How do you grip a surface that offers hydrophobic side chains, exposed backbone and positive charges side by side? Each calls for different chemistry, and a binder has to supply it from a single pose. Here the binder is a nanobody, and the target is the UPF0235 protein DD381_00290 from Lentisphaerota.

Target sequence: MENEAFLLTEKNGWVTFKCRVQPGSSKNKIAGLYCDSLKITLNAPPVDGKANEELIKFLAKTLDIPKSSVLIISGLTSRNKSIRCNLSKTKFLSMIKLP

Starting nanobody: QVQLVESGGGLVQAGGSLRLSCAASGSISSFNSIGWYRQAPGKERELVAAIDIPDDSPYYADSVKGRFTISRDNAKNTVYLQMNSLKPEDTAVYYCAAYSKREDDVYWGQGTQVTVSS

Predicted structure:
């Protein structure tokens, strides 16, 4: 099942998912799936503070939610991160376009 | 249910220092991450510093890197934020926050006010 390949959980109006981040790219995009994670490329240097700021900004814009509604809940210094976003699962799936 | 209690906020002159503490009611080793957010009036809450517990790796926002140091004391279930070379733009309410994968939830403290005057 595709849900087993990409785990998206929902609790109290927040969704949680894993992503794998590749900074140092020419453009911000959702590049597909990598294992059970959403692969995301970022136009930001591979410096934790700058990459994380760009990730939050990109996700907030993509999902049409405030930046404060995007939390990096684990993996702050890792390419593999867990993200929590304040929106419904239905809206999340409608806004995310997998290639 | 985990409780987080911040302390150590206050009024300080620019260039000064403060140390914030976040005491957890349970073991901080059980969290996936724990750290500090801040919210200035009229601005969105932003991440300041945090520790990824499995990696024991500190993270700092670009605006505080080199001035702030996050640390923890597992025996006291406490996380600290040492804030040096404070600037007026550091004025905000500082919140402790922790994520528990077991509960699938983020826990927030009540916040402590930090005010940096010229």
């Amino acid at each position: 099942m595709e849900n087993e390949a990409f785990l998206l959980t929902e609790k109290n109006g927040w969704v949680t998912f894993k992503c794998r981040v590749q900074p140092g790219s020419s453009k911000n995009k959702i590049a597909g799936l990598y294992c059970d994670s959403l692969k995301i490329t970022l136009n930001a240097p591979p410096v934790d503070g700058k990459a994380n700021e760009e990730l939050i900004k990109f996700l907030a814009k993509t999902l049409d939610i405030p930046k404060s509604s995007v939390l990096i809940i684990s993996g702050l210094t890792s390419r593999n991160k867990s993200i929590r976003c304040n929106l419904s699962k239905t809206k999340f799936l409608s806004m995310i376009k997998l290639p | 249910q985990v409780q987080l209690v911040e302390s150590g906020g206050g009024l300080v002159q620019a260039g000064g220092s403060l140390r914030l503490s976040c005491a957890a009611s349970g073991s901080i080793s059980s969290f996936n991450s724990i750290g500090w957010y801040r919210q200035a009036p009229g601005k969105e809450r932003e991440l300041v510093a945090a520790i990824d517990i499995p990696d024991d790796s500190p993270y700092y926002a670009d605006s505080v890197k080199g001035r702030f140091t996050i640390s923890r004391d597992n025996a006291k279930n406490t996380v600290y934020l040492q804030m040096n070379s404070l600037k007026p733009e550091d004025t905000a309410v500082y919140y402790c926050a922790a994520y528990s994968k077991r509960e699938d939830d983020v826990y927030w403290g009540q916040g402590t006010q930090v005010t940096v005057s010229s």

Numbering runs sequentially along each chain, not by an antibody scheme. Every structure and every change in binding here is computed, with no measurement to confirm it.

At the start, the nanobody's Y37, V106 and W108 rest against target strand residue L71, and its Y99 against nearby I73. CDR2 meets the target loop at G75 and L76, while an acidic stretch of CDR3 faces target K11 and R84. Each mutant is made from the best design so far, called the parent.

## S33T/D105E

Problem: What happens with S33T in CDR1 and D105E in CDR3, each adding a carbon?

Solution: Predicted binding is stronger, and this mutant becomes the parent. T33 keeps serine's hydrogen bond to the backbone of target I73. The longer E105 moves its salt bridge from target R84 to K11. Binder D104 also gains a backbone hydrogen bond to K11, and binder D62 settles against target K50. Giving K11 and R84 an acid each may help, though neither mutation is tested alone.

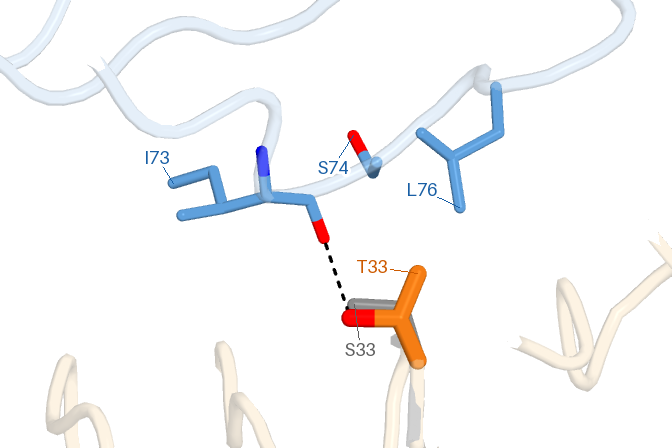
S33T near target I73, S74 and L76, with the old side chain gray, the new one orange and target residues blue. Dashes in these pictures mark polar contacts in a single prediction; the description keeps to bonds found in a majority of the models.

## D104N/V106I

Problem: How does CDR3 respond to D104N/V106I, which removes a charge and enlarges a hydrophobic side chain?

Solution: The mutant scores below the parent and is dropped. N104 still hydrogen-bonds to target R84, but the salt bridge is gone. I106 leans on target I73 and R84, whereas valine met L71. The lost charge is a plausible cause, although the shifted packing may contribute.

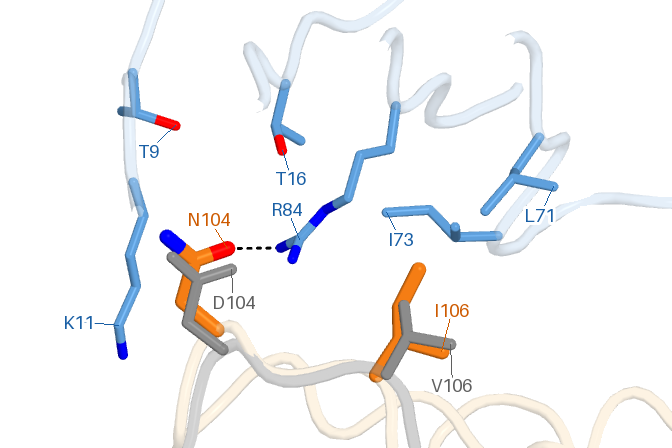
D104N/V106I beside target K11, L71, I73 and R84.

## T33R

Problem: What does a long, positive side chain do in CDR1, as in T33R?

Solution: The modelled interaction gets much weaker. Threonine hydrogen-bonds to the backbone of target I73, while the arginine mutant has no reliable bound pose. A position so close to the target's main chain probably lacks room for it.

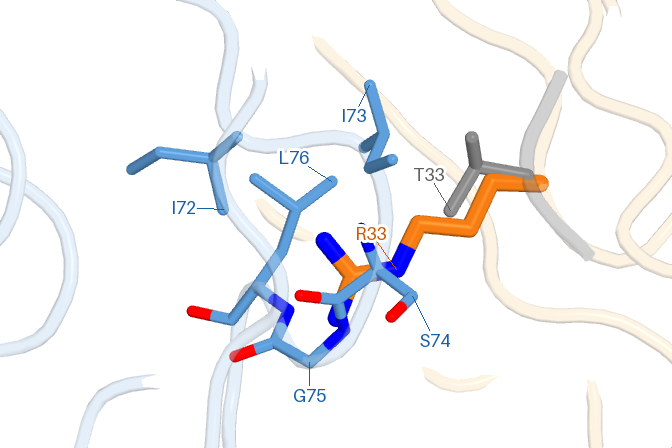
T33R laid onto the parent's pose, along target I72 to L76.

## Y99Q

Problem: Y99Q exchanges a CDR3 aromatic ring for an amide. Which way does the prediction move?

Solution: Predicted binding is far weaker. Y99 lies against target I73, and with glutamine the complex cannot be placed with confidence. A flexible, polar side chain is likely a poor cover for isoleucine.

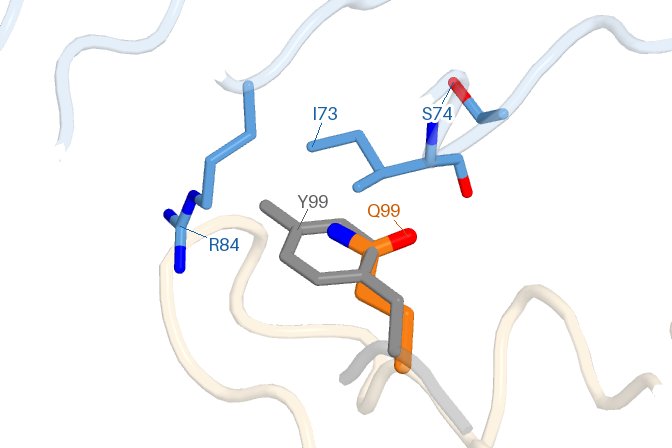
Y99Q overlaid on the parent's pose near target I73, S74 and R84.

## N32M

Problem: What comes of N32M, a polar-to-hydrophobic swap in CDR1?

Solution: The modelled interaction gets stronger, so M32 joins T33 and E105 in the parent. Asparagine only grazes target I73, whereas methionine packs against S74. Its longer, flexible chain seems to reach strand surface that was going unused.

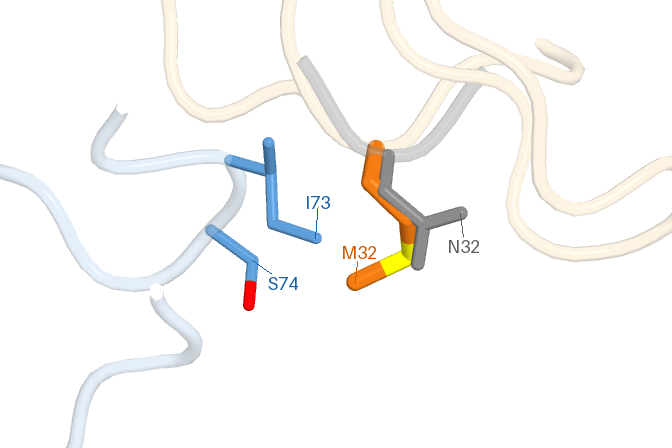
N32M next to target I73 and S74.

## D52H/E103W

Problem: What if D52H/E103W turns acids in CDR2 and CDR3 into rings?

Solution: This mutant is far inferior by the score, and its pose is uncertain. In the parent, D52 nestles against target G75 and L76, hydrogen-bonding to the L76 and T77 backbone and the T77 side chain. E103 uses its backbone to bond to target K11. Histidine may disrupt the loop network, but tryptophan's bulk could also be responsible.

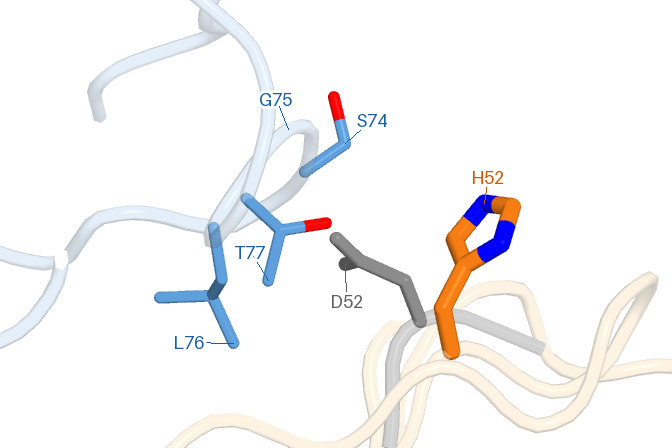
D52H placed on the parent's pose beside target S74 to T77.

## T33K/D104F

Problem: How does T33K/D104F fare, with lysine in CDR1 and phenylalanine in CDR3?

Solution: It scores far below the parent, and no convincing complex emerges. The mutations replace both the threonine bonded to target I73 and the acid paired with target R84. Lysine may crowd the strand, as suspected for arginine, and phenylalanine cannot form a salt bridge.

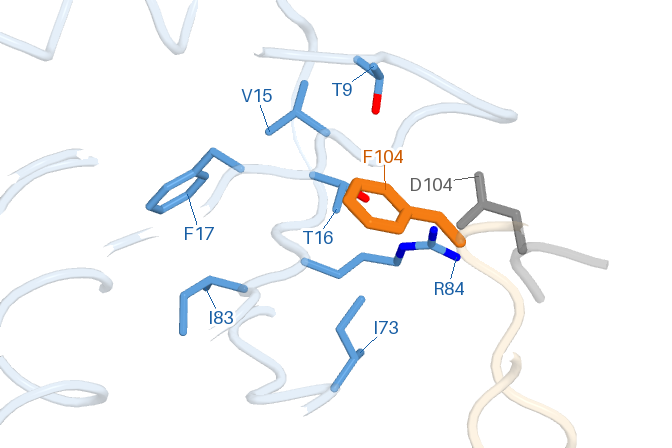
D104F superimposed on the parent's pose near target T16, I73 and R84.

## Y59M/D104N

Problem: What follows when Y59M in CDR2 accompanies D104N?

Solution: Predicted binding is much weaker, with no dependable pose. Binder Y59 spans target helix residues D48, G49 and N52 and loop residue L76, a patch that slender methionine may cover poorly. The charge facing target R84 goes too, so the blame cannot be divided.

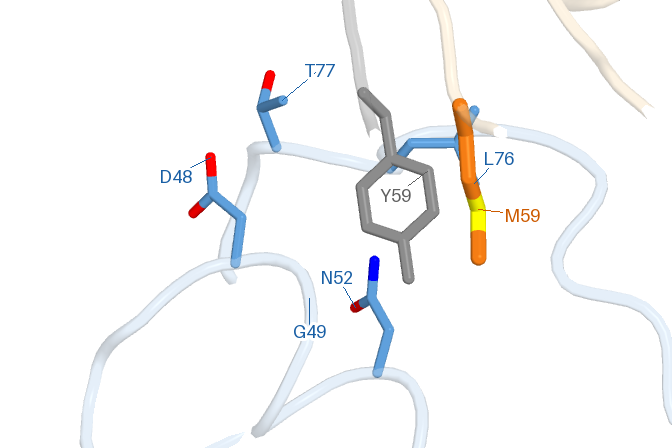
Y59M among target D48, G49, N52 and L76.

## Y99L/V106I

Problem: Y99L/V106I reshapes the hydrophobic face of CDR3. What is the effect?

Solution: The modelled interaction gets far weaker, and the binding mode is unresolved. In the current parent, V106 only brushes target L71, I73 and R84, while Y99 sits against I73. That makes the lost tyrosine the likelier cause, in line with Y99Q.

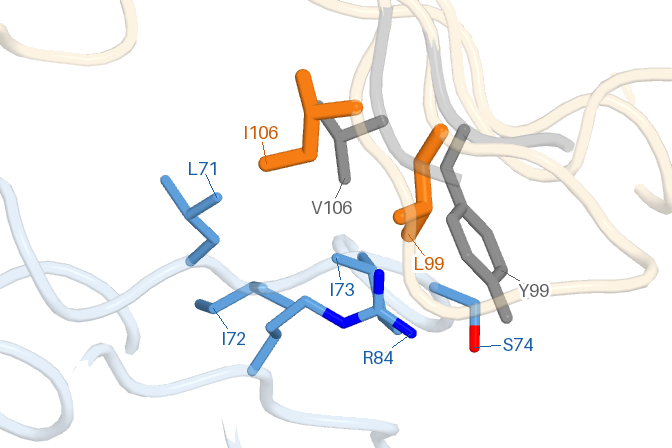
Y99L/V106I laid onto the parent's pose by target L71, I73 and R84.

## Y99F

Problem: What happens when Y99F removes just the hydroxyl?

Solution: The mutant scores far below the parent and has no trustworthy pose. Phenylalanine retains the ring, so tyrosine's packing against target I73 does not explain the loss. The hydroxyl might help hold CDR3 in shape, but that is conjecture.

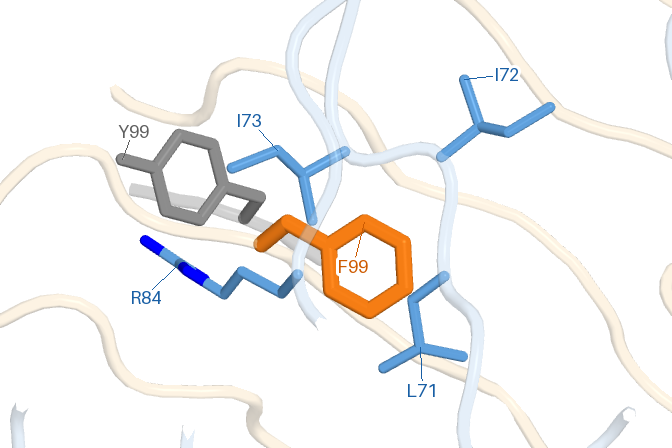
Y99F near target L71, I73 and R84.

## Y99L/D104I

Problem: How do two aliphatic side chains, Y99L/D104I, perform in CDR3?

Solution: They leave the design far inferior by the score, with its placement in doubt. The tyrosine on target I73 and the acid on target R84 disappear together, and either loss might suffice.

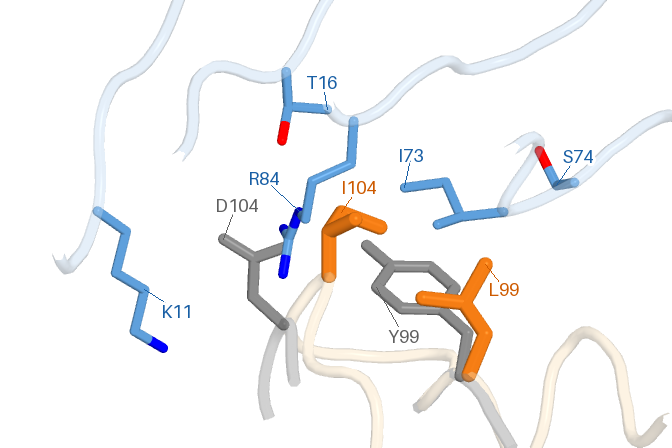
Y99L/D104I overlaid on the parent's pose near target K11, I73 and R84.

## D52V/Y59N

Problem: What if D52V/Y59N makes one CDR2 position nonpolar and the other smaller?

Solution: Predicted binding is far weaker, and no clear pose results. Valine's side chain cannot take over aspartate's hydrogen bonds to target L76 and T77, and asparagine probably falls short of the helix patch that tyrosine covers.

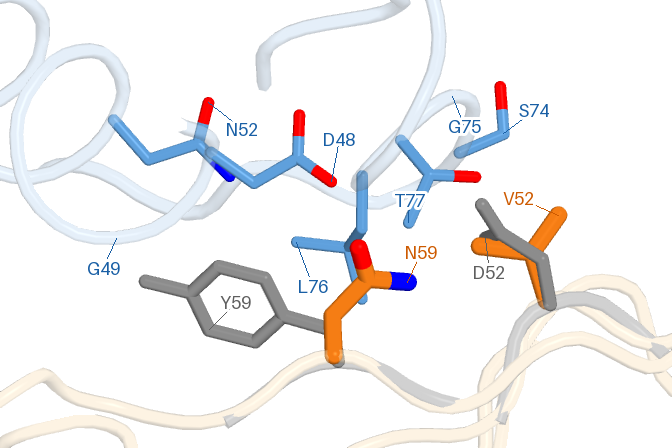
D52V/Y59N set on the parent's pose beside target D48, N52, L76 and T77.

## D52T/E105R

Problem: Where does D52T/E105R land, trading two acids for a hydroxyl and a positive charge?

Solution: It scores far below the parent, without a settled complex. R105 puts a like charge where glutamate pairs with target K11, which suggests repulsion. Threonine may also fail to reproduce aspartate's bonds to the target loop.

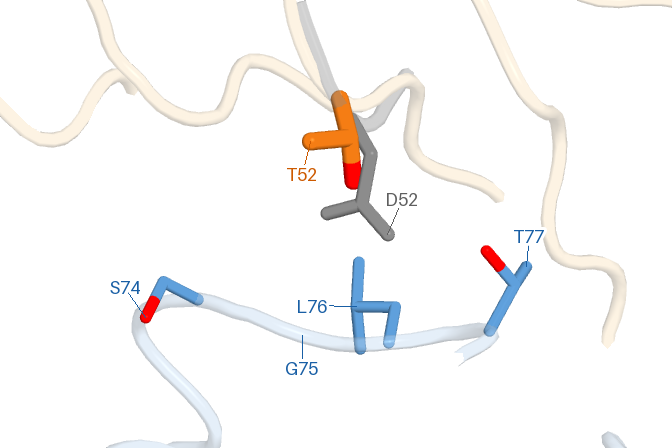
D52T mapped onto the parent's pose by target S74 to T77.

## Y59K/E105W

Problem: What does Y59K/E105W do, adding a charge to CDR2 and a large ring to CDR3?

Solution: The modelled interaction gets much weaker, leaving no reliable geometry to inspect. Lysine lacks the flat face that tyrosine lays against the target helix, and tryptophan gives up the salt bridge to target K11. Both could matter.

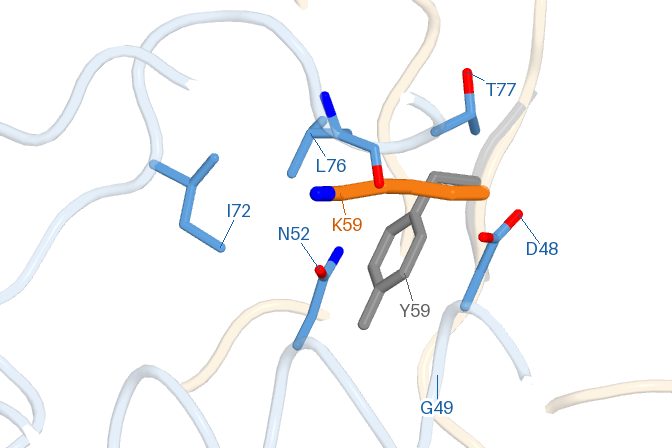
Y59K laid onto the parent's pose near target D48, G49, N52 and L76.

## D52A/D104P

Problem: How does the interface take D52A/D104P, which trims one aspartate and stiffens the backbone at another?

Solution: The mutant is far inferior by the score, and its docking is uncertain. Alanine has no side-chain acceptor for target L76 and T77. Proline removes the charge facing target R84 and may distort the backbone that bonds to K11 and R84.

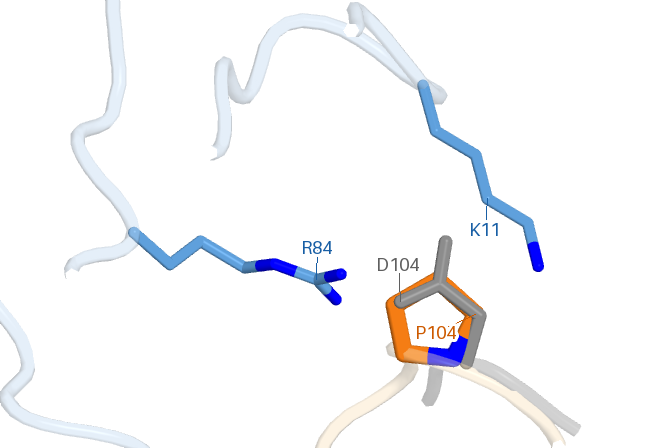
D104P superimposed on the parent's pose by target K11 and R84.

## D104Q

Problem: What does a longer, neutral amide do on its own, in D104Q?

Solution: Predicted binding is much weaker. Q104 keeps the backbone hydrogen bond to target R84 but loses the salt bridge and the backbone bond to target K11. A new hydrogen bond from binder E105 to target N12 does not compensate. Since D104N/V106I suffers less, length probably matters here as well as charge.

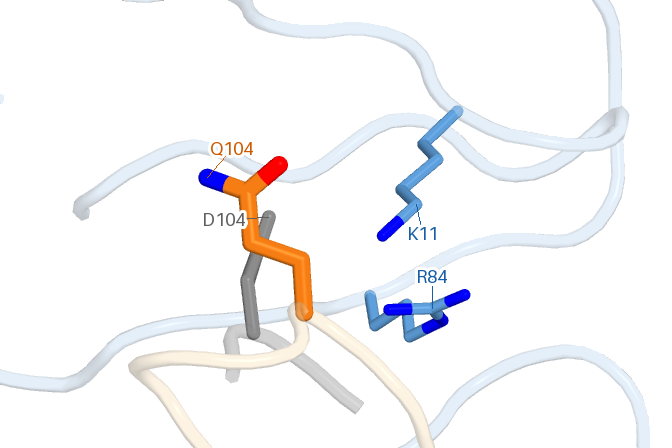
D104Q beside target K11 and R84.

## D52E

Problem: What changes when D52E lengthens this CDR2 acid?

Solution: The mutant scores about level with the parent, which stays in place. Glutamate packs against target S74 and G75 and hydrogen-bonds to the G75 and L76 backbone, giving up aspartate's bonds to T77. The carboxylate appears to find a comparable hold slightly along the loop.

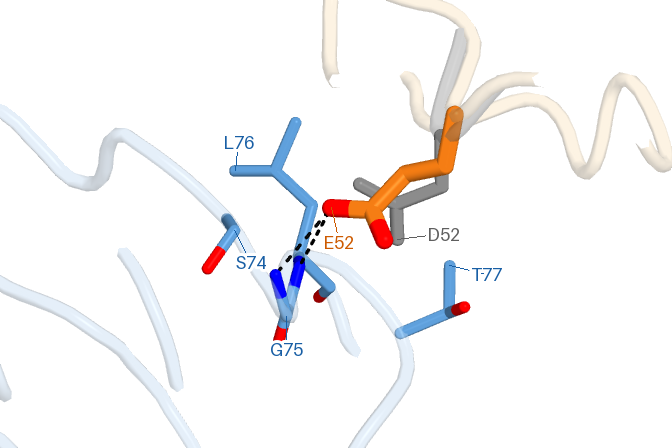
D52E alongside target S74, G75, L76 and T77.

## What this target wants

The best design overall is S33T/N32M/D105E. Its predicted binding is stronger than the starting nanobody's, and its interface is modelled with moderate confidence.

Final sequence: QVQLVESGGGLVQAGGSLRLSCAASGSISSFMTIGWYRQAPGKERELVAAIDIPDDSPYYADSVKGRFTISRDNAKNTVYLQMNSLKPEDTAVYYCAAYSKREDEVYWGQGTQVTVSS

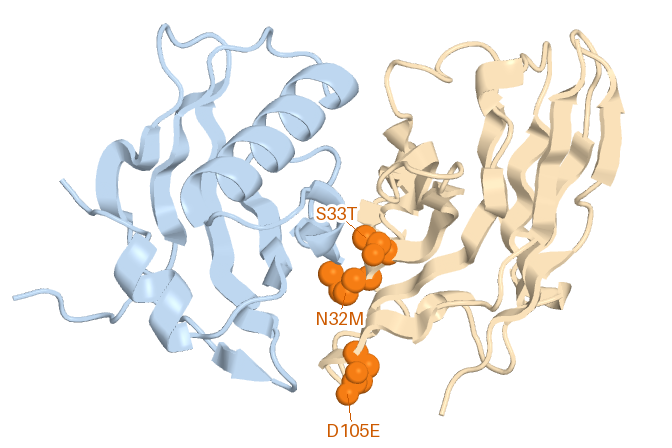
The final complex, with the target pale blue, the binder pale orange and the mutated side chains M32, T33 and E105 as orange spheres.

The predictions favor acids opposite the target's basic residues: binder D104 for R84 and E105 for K11. They also favor a carboxylate at binder position 52, aspartate or glutamate, for the backbone around target L76.

Along the target strand, they favor a small hydroxyl side chain at binder position 33, methionine at 32 and specifically tyrosine at 99. Binder Y59 covers the neighboring helix, while framework residues Y37, E44, D62 and W108 make contacts that no mutant tests.

The changes to avoid, by these predictions, are long positive side chains at 33, substitutes for Y99 and loss of the acid at 104. Replacing Y59 or removing the acids at 52 and 105 also looks costly, although that evidence comes only from double mutants.